Designing a minibinder for a Lacinutrix lipocalin-like protein

A leucine on one of the target's strands offers a binder both a backbone to pair with and a greasy side chain to cover. The target is a lipocalin-like domain-containing protein from Lacinutrix, and its partner is a 68-residue minibinder.

Target sequence: MKHQIKIILLILSCVTLFNCSSDDDSSENINSDNDFIGEWLRTDSTDSIQYKIVFTKQVLESDTRKIGYIISSVTYSTGEATSSLGDFNWTINNDILTLDDVVTTFQFLSNGEILLLPGFSEFEFVKQ

Starting binder: GKEYNFRAKLDKDGKLVEVSDANDAKLTYDEATKTLTQKIDDDYSFEFTFGKKDADGWRAAKVTLIEN

Folding the sequences together gives this model.
Amino acid sequence: MKHQIKIILLILSCVTLFNCSSDDDSSENINSDNDFIGEWLRTDSTDSIQYKIVFTKQVLESDTRKIGYIISSVTYSTGEATSSLGDFNWTINNDILTLDDVVTTFQFLSNGEILLLPGFSEFEFVKQ
Amino acid sequence: GKEYNFRAKLDKDGKLVEVSDANDAKLTYDEATKTLTQKIDDDYSFEFTFGKKDADGWRAAKVTLIEN
């Protein structure tokens, strides 16, 4: 009887099947989205090379999905630094996270301080 | 997915001297705050803050999603 499958609301089709069905769904889906919100540092990052992913709850007017962004940066000993940001839209269905066209399962460890996205990255993410 | 690419140059004291885009074109930024704002839509922008946060701070941009 384990909780990961039951914590996540069933796929969107479940919503379409019962328009206005009772809200006796637990708050699991809301908690799932909220567990992602924030800034995450990829564990292979160093002082000079950082890779972060940020999930926000905001929805842009051009999309119905929430926005997030990935920040990549490199700082050189010369004093130069490069920064690259790529935004994405994200959704959660059961145990599947979709970031634009990338689909991955996810797992939270250490009371939500560590995030695994095996279909996206071989490295773990640490909540900042 | 939209991409934003910036290069920042800091002097030896960690002060911001220049910000440029991926084509090395120099960009104007707010000198008092060390920020550059990129509008996403009518409601939201990305705010990029450049330079060190403190002696051990980050050197590349800190990014914040802000409401217009």
């Amino acid at each position: 009887m384990k909780h990961q499958i039951k914590i996540i609301l069933l796929i969107l089709s479940c919503v379409t099947l019962f328009n206005c069905s009772s809200d006796d769904d637990s708050s699991e889906n809301i908690n799932s989205d909220n567990d992602f919100i924030g800034e995450w540092l990829r564990t292979d990052s160093t002082d000079s090379i950082q890779y972060k992913i940020v999930f926000t709850k905001q929805v842009l007017e051009s999309d119905t999905r929430k926005i997030g962004y990935i920040i990549s940066s490199v700082t050189y000993s010369t004093g130069e630094a490069t920064s690259s940001l790529g935004d994405f839209n994200w959704t959660i269905n059961n145990d599947i996270l979709t970031l634009d066209d990338v689909v991955t399962t996810f797992q939270f460890l250490s009371n939500g301080e560590i995030l695994l996205l095996p279909g996206f990255s071989e490295f773990e993410f640490v909540k900042q | 997915g939209k991409e934003y690419n910036f290069r920042a140059k800091l002097d030896k004291d960690g002060k911001l001297v220049e910000v440029s885009d991926a084509n090395d074109a120099k960009l104007t930024y707010d000198e008092a705050t060390k920020t550059l704002t990129q509008k996403i839509d009518d409601d939201y922008s990305f705010e990029f803050t450049f330079g060190k946060k403190d002696a051990d701070g980050w050197r590349a941009a800190k990014v914040t999603l802000i409401e217009n």

That leucine is Leu85. At the start, the binder's first strand and adjoining loop pair with the target from Gly79 to Asp87, while its fifth and sixth strands cover target Tyr69, Ile71 and Leu85. Mutations are always in the binder, and each variant is compared with the reference, the best design so far. Every structure, gain and loss here is computed rather than measured.

Would the variant with Phe46→Val and Val63→Ser hurt the binder's predicted grip? Yes, it would weaken it greatly. Phe46, on strand five, rests against target Tyr69, Leu85 and Asp87, and Val63, on strand six, against Tyr69, Ile71 and Leu85. With both shortened, the binder has no reliable placement. Lost hydrophobic cover is a plausible cause, though this variant cannot separate the mutations.

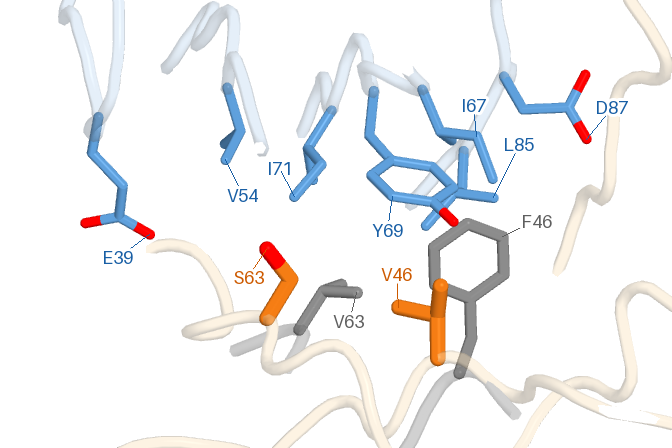
Phe46→Val and Val63→Ser, with old side chains gray, new ones orange and target residues, including Tyr69, Ile71 and Leu85, blue. Only one of the repeated predictions is pictured each time, with dashes for its possible hydrogen bonds; the discussion ignores those that don't recur across predictions.

Suppose Gly1→His and Asp41→Gln were introduced. What would happen to binding? It would probably weaken. At the binder's tip, histidine hydrogen-bonds to target Asp100, as glycine's backbone does, and also touches Phe88. On strand four, glutamine removes a like-charge pairing with target Glu61 but gives up a hydrogen bond to its backbone. It leans instead on target Leu60, which binder Ile40 releases. The losses apparently outweigh the gains.

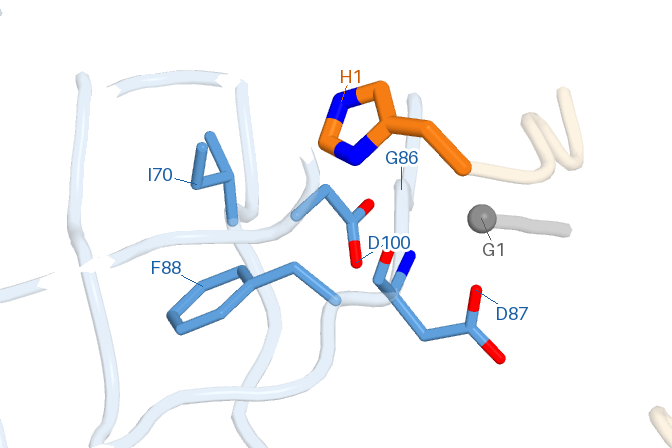
Gly1→His near target Asp87, Phe88 and Asp100.

True or false: Tyr4→Gly, Ala8→Glu and Asp41→Asn would cost some predicted binding. True, a great deal is lost, and no dependable complex emerges. In the reference, Tyr4 and Ala8 pair with the backbones of target Leu85 and Ala81, while Asp41 meets target Glu61. Glycine removes the ring lying on Leu85 and may loosen the strand, but any of the mutations could contribute.

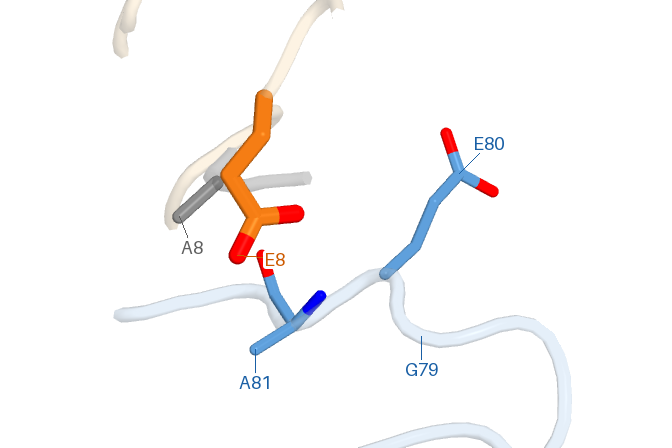
Ala8→Glu, laid onto the reference pose, beside target Gly79, Glu80 and Ala81.

Does combining Leu10→Ile, Asp41→Glu and Phe46→Met improve recognition of the target? No, predicted recognition worsens sharply. These mild-looking swaps affect residues that respectively pair with target Gly79, touch Glu61 and cover the Leu85 patch. The variant finds no convincing position, so there are no new contacts to show which change matters.

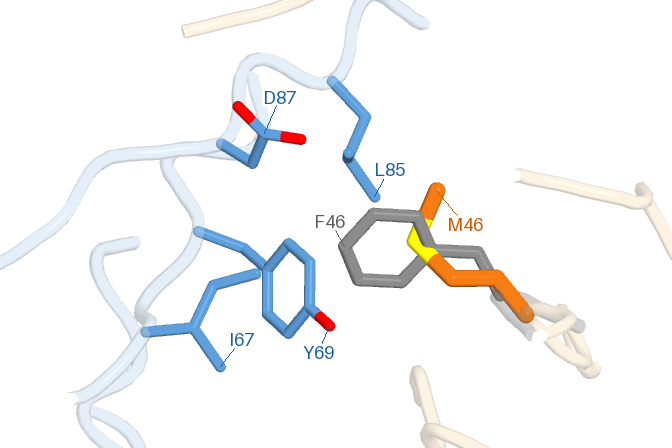
Phe46→Met near target Tyr69, Leu85 and Asp87.

If Phe46→Glu were made, would you expect a stronger or weaker binder? Much weaker, by prediction, with no trustworthy pose. A carboxylate replaces the ring beside target Tyr69, Leu85 and Asp87. Burying a charge is costly, and the nearby aspartate probably repels it too.

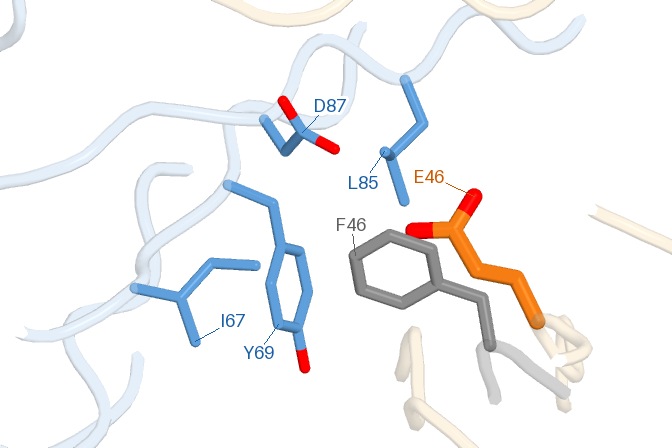
Phe46→Glu, laid onto the reference pose, beside target Tyr69, Leu85 and Asp87.

Would Val63→Ser alone hurt the binder's grip? No, it is predicted to improve it, and this variant becomes the reference. The binder shifts, exchanging valine's contact with target Tyr69, Ile71 and Leu85 for side-chain hydrogen bonds to Gln50 and Ser73 and backbone bonds to Gln50 and Lys52. A small hydroxyl seems to suit this polar area. Binder Ile40 now reaches target Tyr69, and binder Asp41 escapes the like charge of target Glu61. The first variant's loss therefore points to Phe46→Val, alone or in combination.

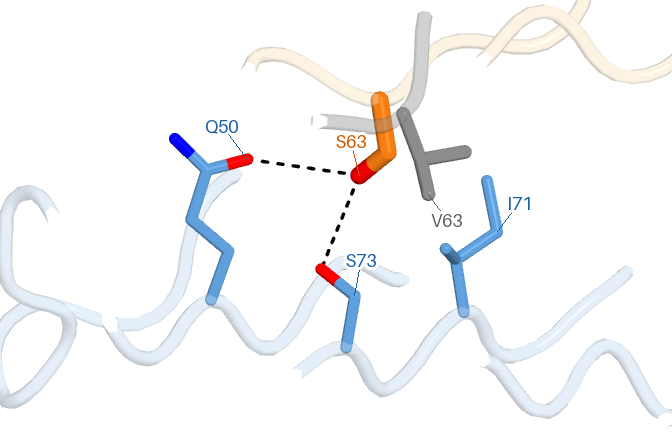
Val63→Ser, with the old binder laid onto the new pose, near target Gln50, Ile71 and Ser73.

Suppose Lys2→Arg, Phe50→Tyr and Trp58→Tyr were introduced into the loops. What would happen to binding? It would likely improve, and all three are carried forward. Arginine keeps lysine's backbone bonds to target Asp87, adds a salt bridge to it, hydrogen-bonds to Tyr69 and lies against Leu60. Binder Tyr50 still covers target Thr75 and Ala81, and its hydroxyl reaches the Gly79 backbone. Binder Tyr58 preserves tryptophan's contacts with target Ser77 and Gly79. The added polar bonds plausibly help, though no mutation is tested alone.

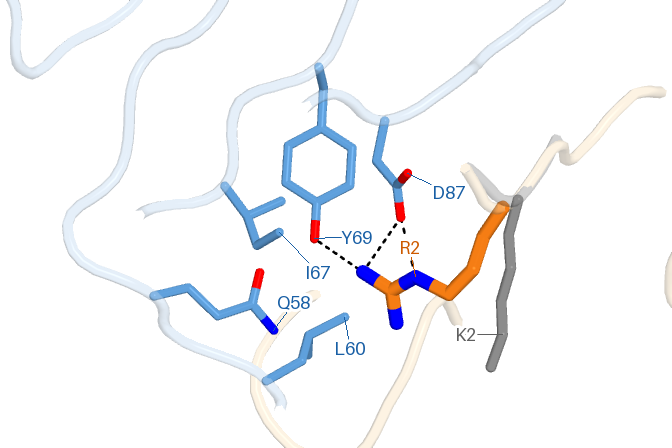
Lys2→Arg near target Leu60, Tyr69 and Asp87.

True or false: Phe46→Trp with Tyr50→Met would cost some predicted binding. True, it falls. Tryptophan stays on target Ile71 and Leu85 but loses phenylalanine's contact with Ser83, while methionine gives up target Ala81 and the hydrogen bond to Gly79. Binder Arg2 also parts from target Leu60 and Tyr69, suggesting that the disturbance spreads.

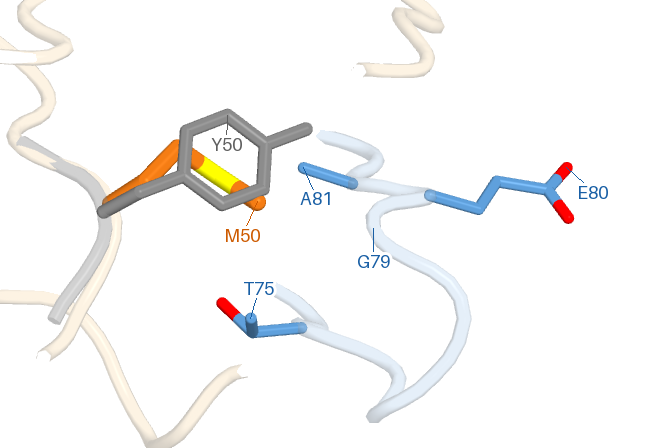
Tyr50→Met beside target Thr75, Gly79 and Ala81.

Does Phe6→Tyr confer better recognition? No, modelled recognition is far worse. Either first-strand residue pairs with target Ser83 and rests against it. The losses lie elsewhere: binder Ile40 leaves target Leu85, and binder Asp43 and Tyr58 lose hydrogen bonds to target Gln58 and Ser77, respectively. The extra hydroxyl may alter how the binder sits.

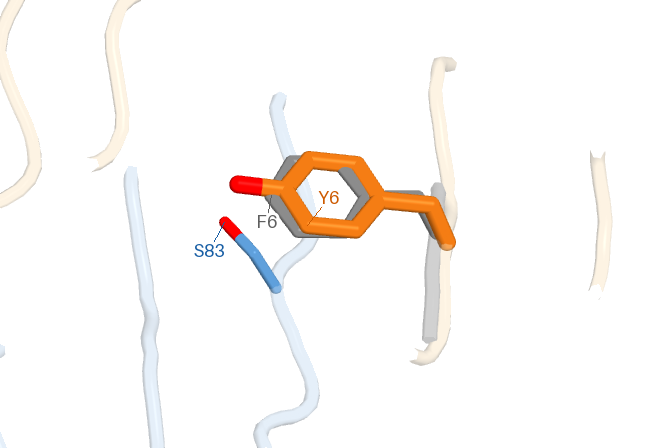
Phe6→Tyr beside target Ser83.

If Phe6→Leu were made, would you call the result stronger or weaker? The prediction is much weaker. Backbone pairing with target Ser83 survives, but packing against it disappears, as does that of binder Asn5 against target Ser84. A hydrogen bond gained between binder Ser63 and target Ser73 does not compensate. Together with the tyrosine result, this suggests a close fit to phenylalanine's shape.

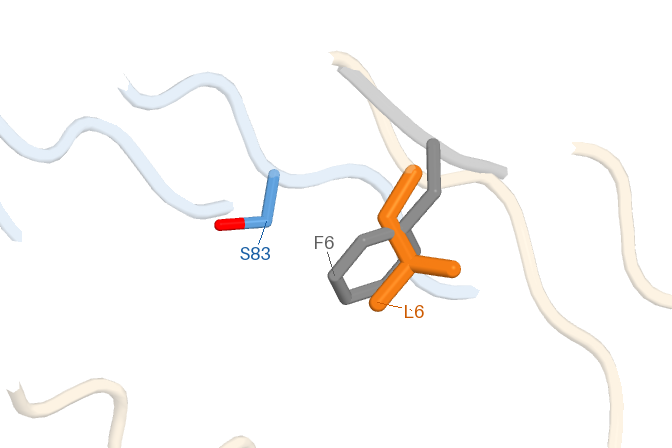
Phe6→Leu beside target Ser83.

Would the variant with Tyr58→Met, Arg59→Leu and Leu65→Thr hurt the binder's grip? Yes, computed binding drops steeply, and the pose changes. Methionine abandons tyrosine's backbone pairing with target Ser77 and settles against Ser48 and Thr75. Arg59 only grazes target Thr75, whereas Leu65, on strand six, touches target Tyr69 and bonds through its backbone to Glu39. Neither of their replacements keeps a lasting contact. Losing several anchors together probably lets the binder slide.

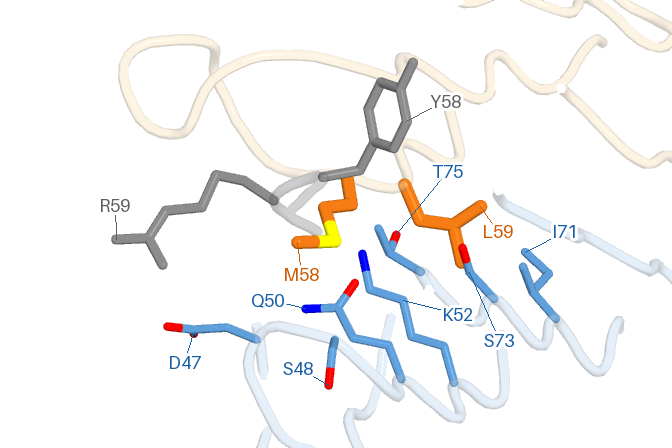
Tyr58→Met and Arg59→Leu, with the old binder laid onto the new pose, near target Ser48 and Thr75.

Suppose Phe46→Arg were introduced. What would happen to binding? It would probably weaken drastically. The reference ring covers target Ile71, Ser83 and Leu85, and with arginine the binder cannot be placed reliably. As glutamate fares similarly, this largely nonpolar patch seems to reject charge of either sign.

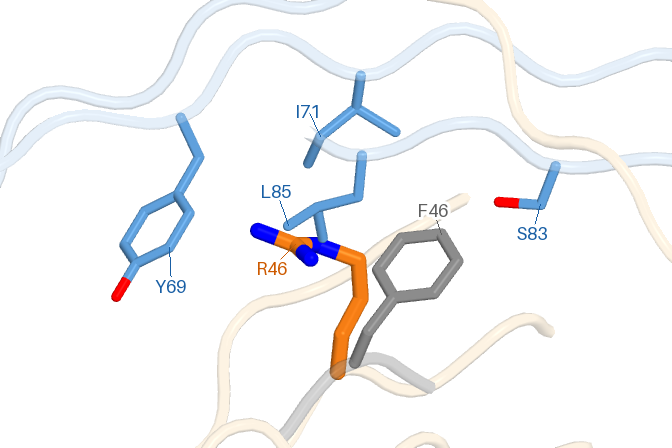
Phe46→Arg, laid onto the reference pose, near target Ile71, Ser83 and Leu85.

True or false: Glu3→Asp with Phe6→Glu would cost some predicted binding. True, some is lost. The first strand slips along its partner, so binder position 6 pairs with target Leu85 and binder Ala8 takes over target Ser83. Binder position 3, formerly just brushing target Leu85 and Gly86, bonds through its backbone to Asp87. The missing ring may help set the strand's alignment, but the two mutations are not separated.

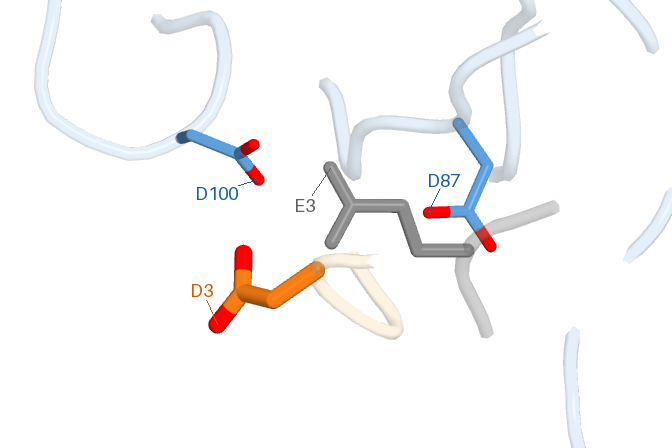
Glu3→Asp, with the old binder laid onto the new pose, near target Asp87 and Asp100.

Does Leu65→Ile improve recognition? No, predicted recognition worsens. Isoleucine retains the contacts with target Glu39 and Tyr69 and also reaches Val54, Ile71 and Leu85. However, binder Arg2 loses its contact with target Leu60 and its hydrogen bond to Tyr69. Extra packing in one place may come at the price of more useful interactions elsewhere.

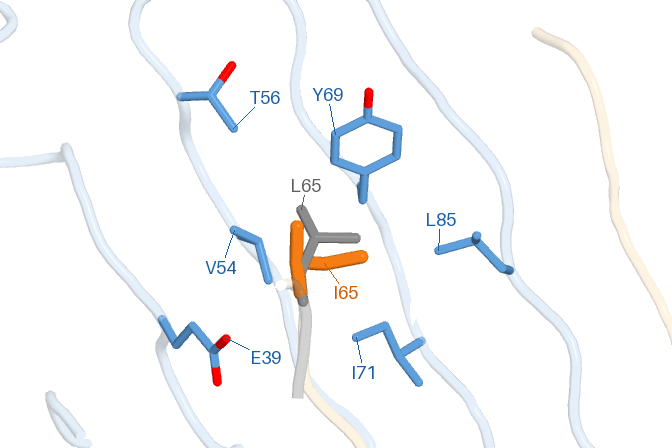
Leu65→Ile among target Glu39, Val54, Tyr69, Ile71 and Leu85.

If Phe6→Tyr and Tyr50→Asn were made together, would the binder be stronger or weaker? It is expected to be far weaker, with no credible bound arrangement. The tyrosine mutation beside target Ser83 is already unfavorable alone. Asparagine also removes the ring covering target Thr75, Gly79 and Ala81, though its share of the loss is unknown.

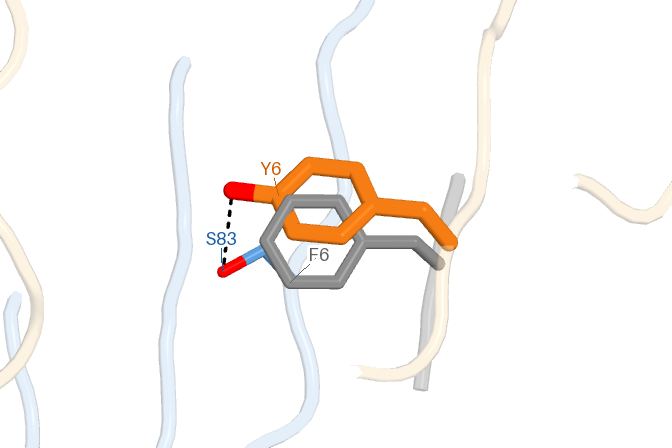
Phe6→Tyr next to target Ser83.

Would the variant with Glu3→His and Arg59→Lys hurt the binder's grip? No, modelled binding improves, and both mutations are kept. Histidine, like glutamate, only skims target Leu85 and Gly86, while lysine lacks even arginine's faint contact with target Thr75. Binder Asp43 gains packing against target Gln58, and binder Phe48 leaves target Ser73. These small changes do not explain the gain.

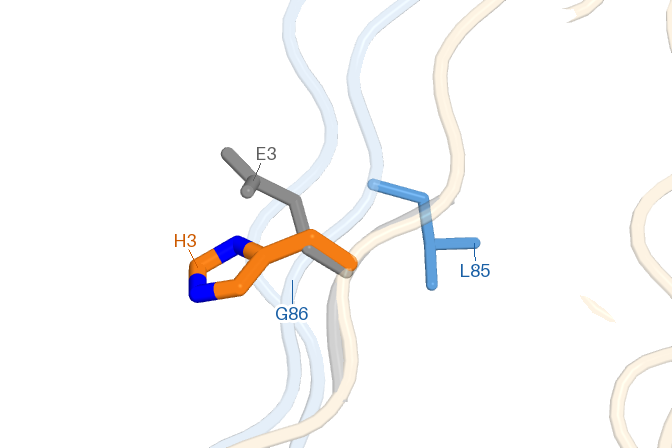
Glu3→His near target Leu85 and Gly86.

The best design overall carries Lys2→Arg, Glu3→His, Phe50→Tyr, Trp58→Tyr, Arg59→Lys and Val63→Ser. It is predicted to be far better than the start, with a confidently modelled interface.

Final binder: GRHYNFRAKLDKDGKLVEVSDANDAKLTYDEATKTLTQKIDDDYSFEFTYGKKDADGYKAAKSTLIEN

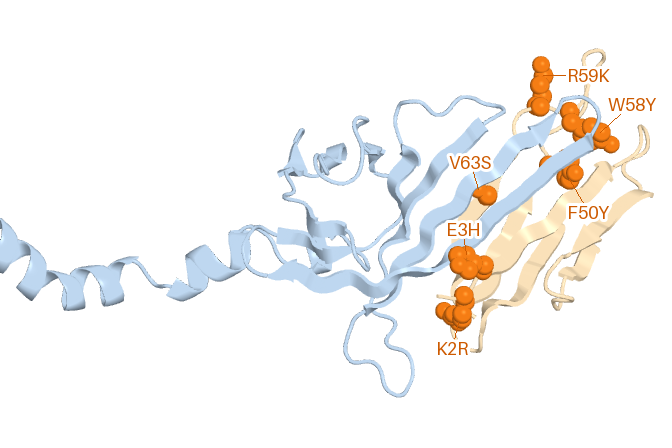
The final complex, with the target pale blue, the binder pale orange and side chains that differ from the start as orange spheres.

The predictions favor a binder that pairs its backbone with target Gly79 through Asp87, using positions 2, 4, 6, 8 and 10. They favor phenylalanine at position 6 against target Ser83 and at position 46 over target Ile71 and Leu85, and leucine over isoleucine at position 65 beside target Tyr69.

Around that center they favor well-placed polar groups: serine at position 63 near target Lys52 and, on evidence from a combined variant, arginine at position 2 for target Asp87 and tyrosines at positions 50 and 58 by target Gly79 and Ser77. They disfavor charge at position 46, even close substitutes at position 6, and added packing that pulls binder Arg2 from its partners.